Client: Which surface does the binder cover on this Peptidase S24-like protein from Eubacteriales?

Target: MAKVVKQVKSELIFPIIKEILDTGKSTRITVTGLSMYPFLREHIDSVELSNTSFINIHRGDIVMILRDSNEYVMHRVYRKEIDCFYIVGDAQQWIEGPLRPDQLVAIIIAVWRENKRIECINIWWRLLSSVWLLLLPLRCFIIRTYPKIRKLI

Starting binder: SDEETRRRLREEEEAQLAAMDGPSEEDREFLERMYSDGMEEAEVPLESEDPVQQELARRALAADAKAKGQ

The two are predicted to dock like this:
């Protein structure tokens, strides 16, 4: 199926997204980039963004943050401390942080794949997310072998 | 001795073979993209029956056009 999307610079679109989220609504964007592979698949999955606060995020949640360099990043919460938090991309093994609460932009509440909506509060989604974080020490091996396995399928 | 020399040569051969057996150009690009994390652009679906998505699409297109010197 041909997809009908428009690529827009993050610095233009995310302030608009934030305004929409501040009204209590959620919105979707198509996944781009591979840093959240294999949980989020570029050009296949869409993520549903919602407003959130530092108090409400937990290990395993996928969040959007804004770096001080003005880069928007969508990664998984690795650890939360009393006044900061840490994130890691699902395809990566380096942990980013400490991040300040004011850098938090949004939380992903659902993933859309093949016209199916998978809520991030789903027990199986949460279980797989937790297992993936536990596998962090093994990601170097998993990621380096996946392209070869992909070719076999 | 001779054993040490053979060991060093074997290690050098293994390093050269690993470099030659490294990921293909396609596999290297895939891995490099996995390690890139900043979102320079986002993709906004343009066709949706959801009024919120329609609002996002309209505002995103307008902001993009304005930024391009319109």
């Amino acid at each position: 199926m041909a997809k009908v999307v428009k690529q827009v610079k993050s610095e233009l679109i995310f302030p608009i997204i934030k305004e929409i989220l501040d009204t209590g609504k959620s919105t979707r964007i198509t996944v781009t980039g591979l840093s959240m592979y294999p949980f989020l698949r570029e050009h296949i999955d869409s993520v549903e963004l919602s407003n959130t606060s530092f108090i409400n995020i937990h290990r395993g949640d996928i969040v959007m943050i804004l770096r001080d360099s003005n880069e928007y990043v969508m990664h998984r919460v690795y650890r939360k401390e009393i006044d900061c938090f840490y994130i890691v991309g699902d395809a990566q093994q380096w942990i980013e942080g400490p991040l300040r609460p004011d850098q938090l932009v949004a939380i992903i509440i659902a993933v859309w794949r093949e016209n199916k909506r998978i809520e991030c509060i789903n027990i199986w989604w949460r279980l797989l997310s937790s297992v993936w974080l536990l596998l962090l020490p093994l990601r170097c091996f998993i990621i380096r072998t996946y392209p070869k396995i992909r070719k076999l399928i | 001795s001779d054993e040490e020399t053979r060991r060093r040569l074997r290690e050098e051969e293994e390093a050269q073979l690993a470099a030659m057996d490294g990921p293909s150009e396609e596999d290297r690009e895939f891995l490099e993209r996995m390690y890139s994390d900043g979102m320079e652009e986002a993709e906004v679906p343009l066709e949706s029956e959801d009024p919120v998505q329609q609002e996002l699409a309209r505002r995103a297109l307008a902001a993009d056009a304005k930024a391009k010197g319109q």

Consultant: Binder strand 1 pairs with the target's N-terminal strand, helix 3 lies over target I13 and I20, and helix 2 covers target L34, Y37 and I143. All structures and outcomes here come from computation rather than measurement. Edited residues are the binder's, and their partners are the target's.

Client: Step 1 is L31A, D37E and R59F. L31 touches I143, D37 salt-bridges R67, and R59 salt-bridges E19. Does binding improve or worsen?

Consultant: It worsens, by prediction. A31 loses its contact, both salt bridges go, and E37 sits near the like-charged target E71. Any of these could contribute.

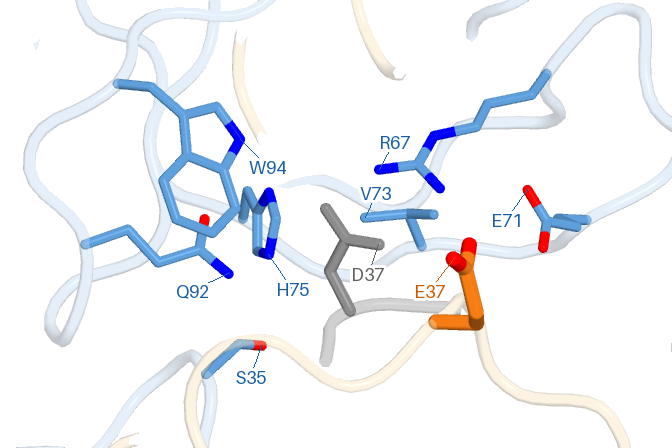
D37E near target R67 and E71, with the old side chain gray, the new one orange and target residues blue. Dashes in these pictures mark polar contacts in a single prediction; the text counts only contacts that most of the models share.

Client: Step 2 is V44A with R59N. V44 pairs backbones with K6 and touches I13, while R59 meets I16 and E19. What is the expected outcome?

Consultant: Likely far weaker than the baseline. No reliable binding arrangement emerges, perhaps because both smaller residues give up nonpolar packing.

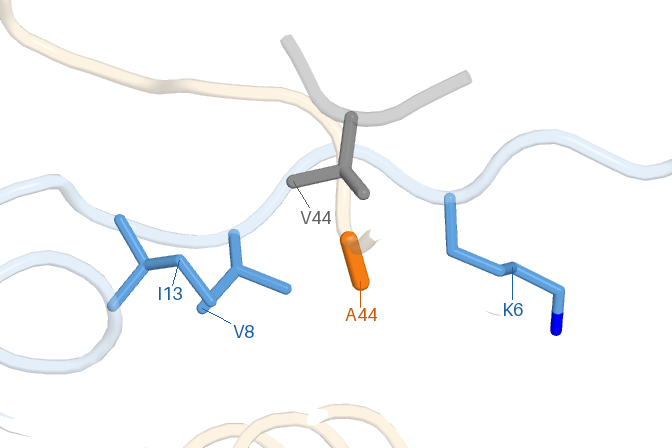
V44A beside target K6, V8 and I13.

Client: Step 3 is D27L with M39I. D27 salt-bridges R150 and K151, and loop residue M39 rests on F14 and M64. Does this undermine the baseline?

Consultant: No, it is predicted to build on it, and both edits carry forward. L27 has no lasting contact, while I39 adds packing against Y72. Its branched side chain may suit this hydrophobic spot, though neither edit is isolated.

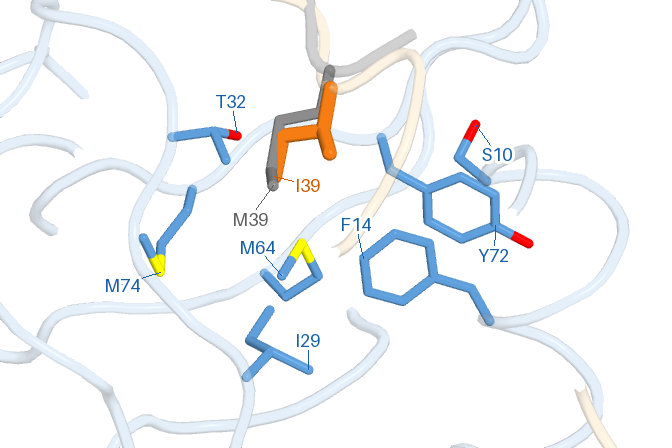
M39I among target F14, M64 and Y72.

Client: Step 4 is R33Q, E40D and A63R. R33 touches L34 and salt-bridges E42, E40's backbone bonds to S10, and A63 grazes L12 and I16. Better or worse?

Consultant: Neither; the prediction is neutral, so the baseline stays. Q33 loses the salt bridge, D40 keeps the backbone bonds, and R63 leans on I16. These effects may be small or may cancel.

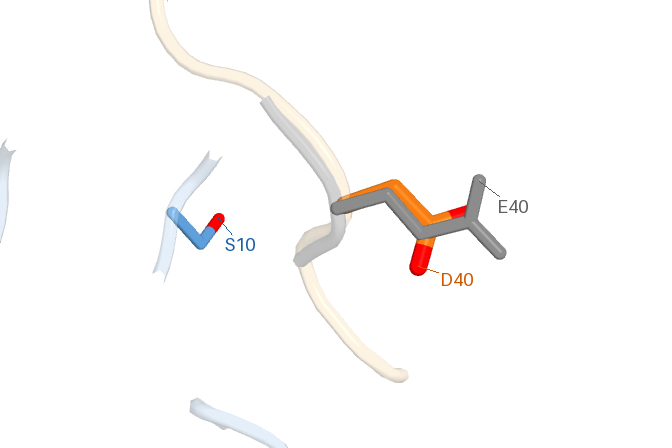
E40D beside target S10.

Client: Step 5 is L27D, G38P and A42Q. L27 has no steady partner, G38 skims E71 to V73, and A42 pairs backbones with V8 and touches I13. What do you expect?

Consultant: Likely improved binding, making this the baseline. The restored D27 salt-bridges K151, and P38 meets E71, possibly stiffening the loop. Q42 reaches F14 and I29 and hydrogen-bonds to T30's backbone. All three could help.

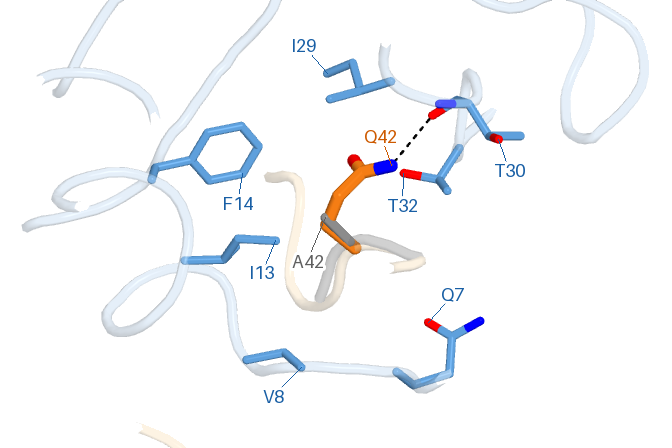
A42Q among target F14, I29 and T30.

Client: Step 6 is E40Q, Q42R and A60N. E40 bonds to S10, Q42 holds those new contacts, and A60 sits against I13. Does the baseline suffer?

Consultant: Yes, severely in the model, which finds no dependable placement. Larger polar groups at 42 and 60 may fit poorly beside target I13, but no single edit can be blamed.

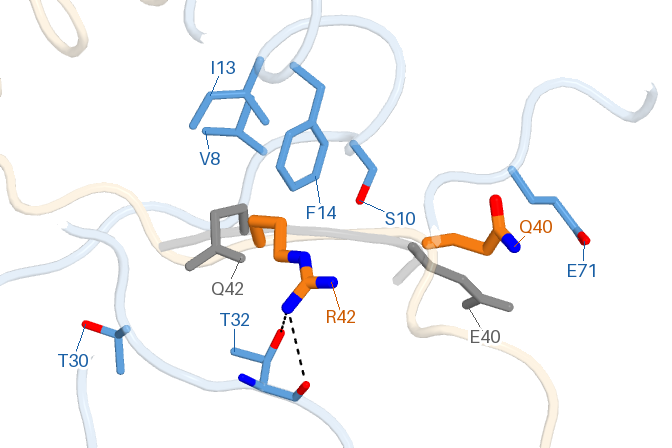
Q42R and E40Q near target S10, I13 and T30.

Client: Step 7 is Q16N in helix 1, where Q16 only brushes C140 and R144. Does it help or hurt?

Consultant: It helps predicted binding and joins the baseline. N16 packs against R144 and hydrogen-bonds to it, while binder D2 gains contacts with target R67, D68 and S69. The shorter amide may seat the whole helix better.

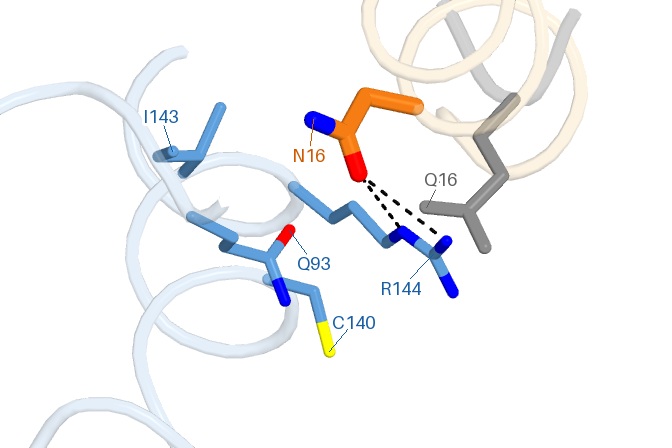
Q16N near target C140 and R144.

Client: Step 8 is Y35F in helix 2, where Y35 lies against Q92. How should it compare?

Consultant: Binding is likely impaired, so Y35 stays. F35 still touches Q92, but binder D37 loses its hydrogen bond to that residue and nears the acidic target E96. The hydroxyl may help position this region.

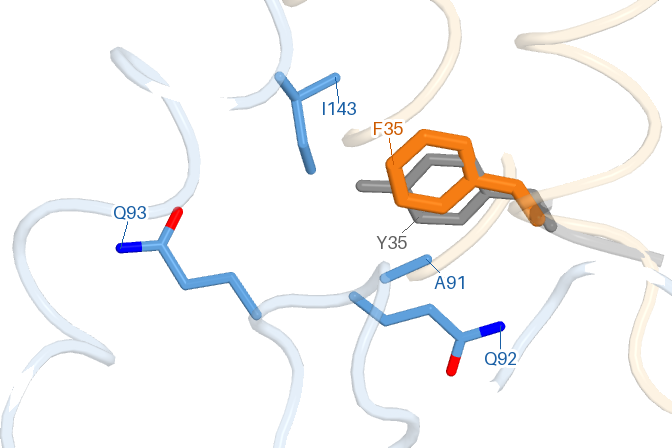
Y35F beside target Q92.

Client: Step 9 is F30S with A67F. F30 nestles against L34, Y37 and Y146, and A67 touches L12. Does this undercut the baseline?

Consultant: Yes, the predicted loss is large. F67 still meets L12, but S30 scarcely reaches L34. Taking the ring off that hydrophobic patch is a plausible cause, though not isolated.

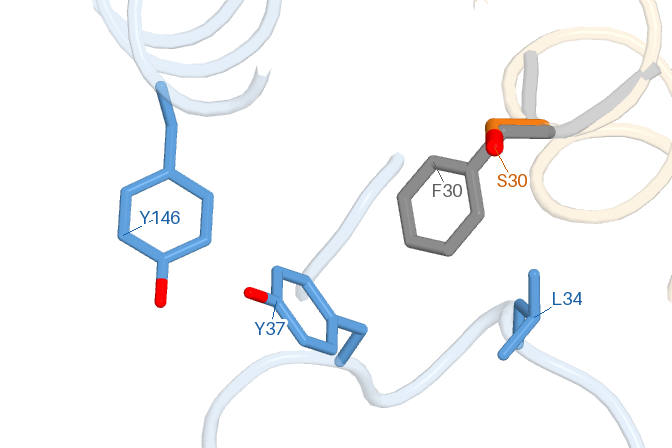
F30S with target L34, Y37 and Y146.

Client: Step 10 is L31M, where L31 now just grazes I143. Is binding better or worse?

Consultant: Worse, as modelled. M31 reaches P147, but binder D2 loses contacts with target R67 to S69. The longer side chain may displace helix 1.

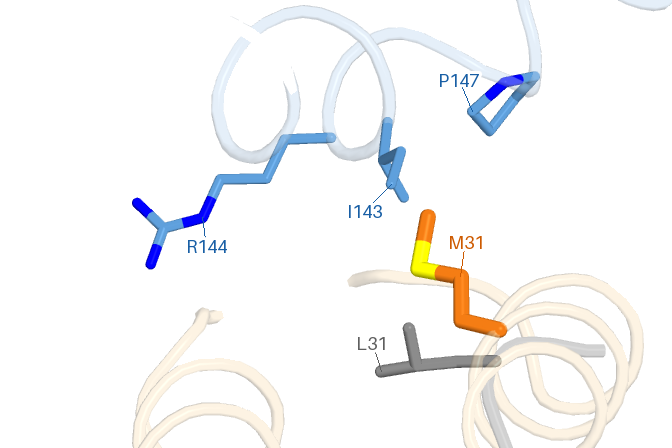
L31M near target I143 and P147.

Client: Step 11 is A67S in helix 3, where A67 rests on L12. What is the forecast?

Consultant: Likely comparable binding, so the baseline stays. S67 keeps the contact, suggesting that either small side chain fits.

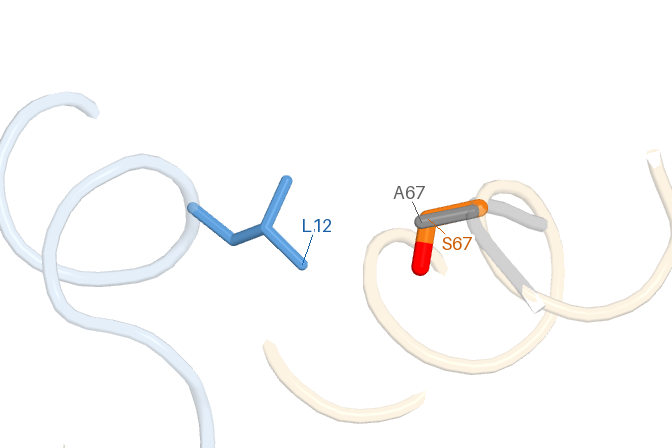
A67S beside target L12.

Client: Step 12 is A15Q with Y35W. A15 skims R144, and Y35 touches Q92. Does this set the baseline back?

Consultant: Yes, a long way in the prediction. Q15 finds no stable partner, W35 packs against W94, and binder D2 again loses contacts. Added bulk at either position might unseat helix 1.

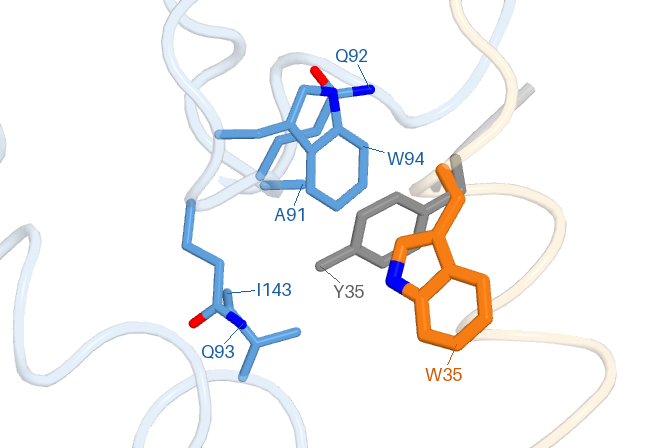
Y35W near target Q92 and W94.

Client: Step 13 is E41S, where E41 lies along Q7 and V8. Does it improve or worsen things?

Consultant: Neither; computed binding looks unchanged, and E41 stays. S41 hydrogen-bonds to Q7, while binder E43 lets go of target T30, perhaps an even trade.

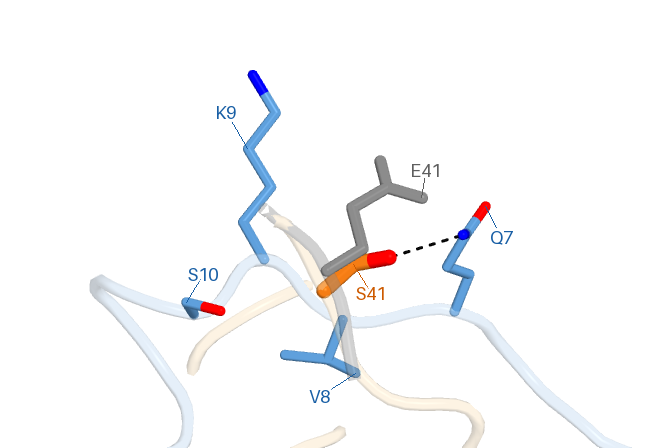
E41S beside target Q7 and V8.

Client: Step 14 is E4I, N16Y and P45I. E4 has no steady partner, N16 bonds to R144, and P45 brushes V4 and V5. What should I expect?

Consultant: Likely much weaker binding. Neither I4 nor Y16 holds the target, and I45 only skims it. Losing the R144 bond may matter, though the other edits could contribute.

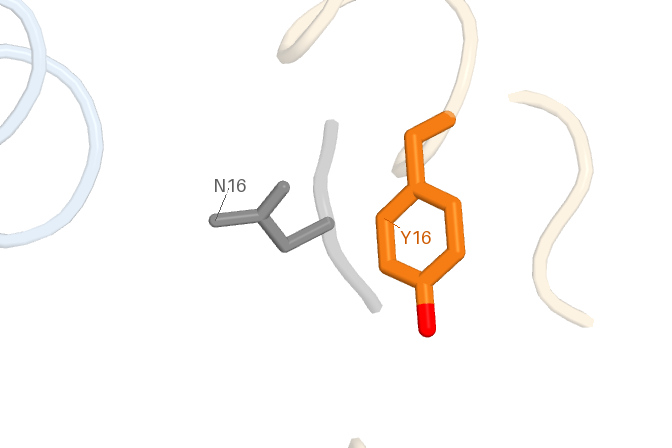
N16Y, with the old binder laid onto the new pose and no target residue close enough to draw.

Client: Step 15 is D2I, F30Y and Y35W. D2 contacts R67 to S69, F30 covers L34, Y37 and Y146, and Y35 meets Q92. Does this undermine the baseline?

Consultant: Yes, heavily, by prediction. W35 adds W94, but Y30 keeps only L34, and I2 loses its hold, as do other helix 1 residues. Isoleucine lacks aspartate's hydrogen-bonding groups, which may be part of it.

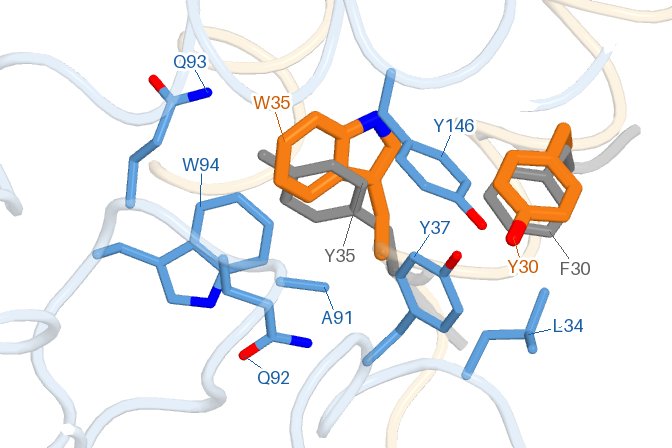
Y35W and F30Y with target L34, Y37, Q92 and W94.

Client: Step 16 is Q42M. Q42 touches I13, F14 and I29 and bonds to T30's backbone. Is that a gain or a loss?

Consultant: A predicted loss. M42 keeps the packing but not the T30 bond, suggesting that glutamine's amide matters even in these nonpolar surroundings.

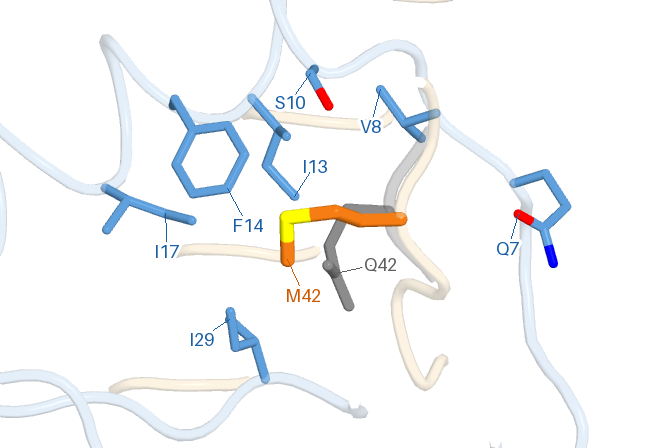
Q42M among target I13, F14 and I29.

Client: Step 17 is E26R with E41K. E26 salt-bridges R150, and E41 touches Q7 and V8. What is the outlook?

Consultant: Binding is likely greatly impaired. R26 loses the salt bridge, and K41 keeps only V8. Both add positive charge near basic target surfaces, so repulsion is plausible.

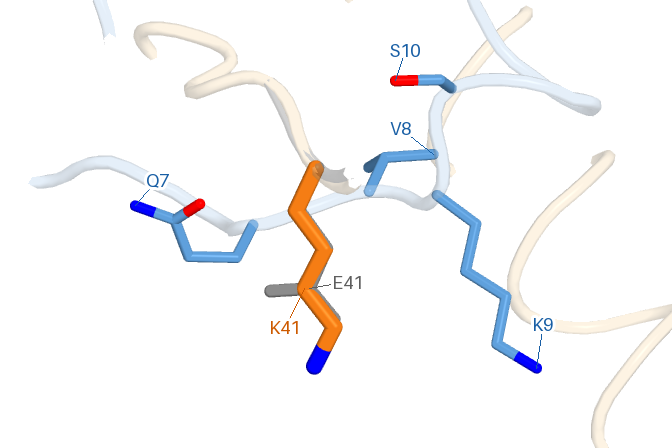
E41K near target V8 and K9.

Client: Which design comes out best?

Consultant: The one from step 7, carrying Q16N, G38P, M39I and A42Q, is predicted to bind far better than the start, with a confidently modelled interface.

Final binder: SDEETRRRLREEEEANLAAMDGPSEEDREFLERMYSDPIEEQEVPLESEDPVQQELARRALAADAKAKGQ

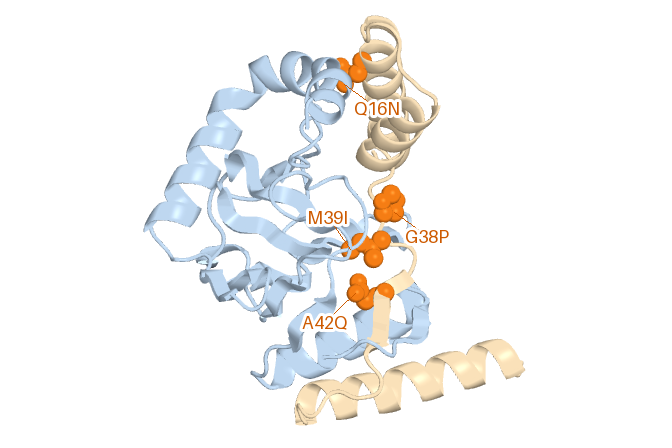
The final complex, target pale blue and binder pale orange, with side chains that differ from the start as orange spheres.

Client: So what does this target want from a binder?

Consultant: The predictions favor backbone pairing along binder residues 39 to 46, with glutamine at 42 bonding to target T30. They also favor asparagine at 16 for target R144, tyrosine at 35 beside target Q92, and leucine at 31.

With less certainty, since these changed in groups, they favor hydrophobic F30, I39 and V44, proline at 38, a small residue at 60, acids at 2, 26 and 37, and R59 facing target E19. Positions 41 and 67 tolerate serine. They argue against stripping hydrophobic packing, placing positive charge opposite basic target residues, or adding bulk that may dislodge helix 1.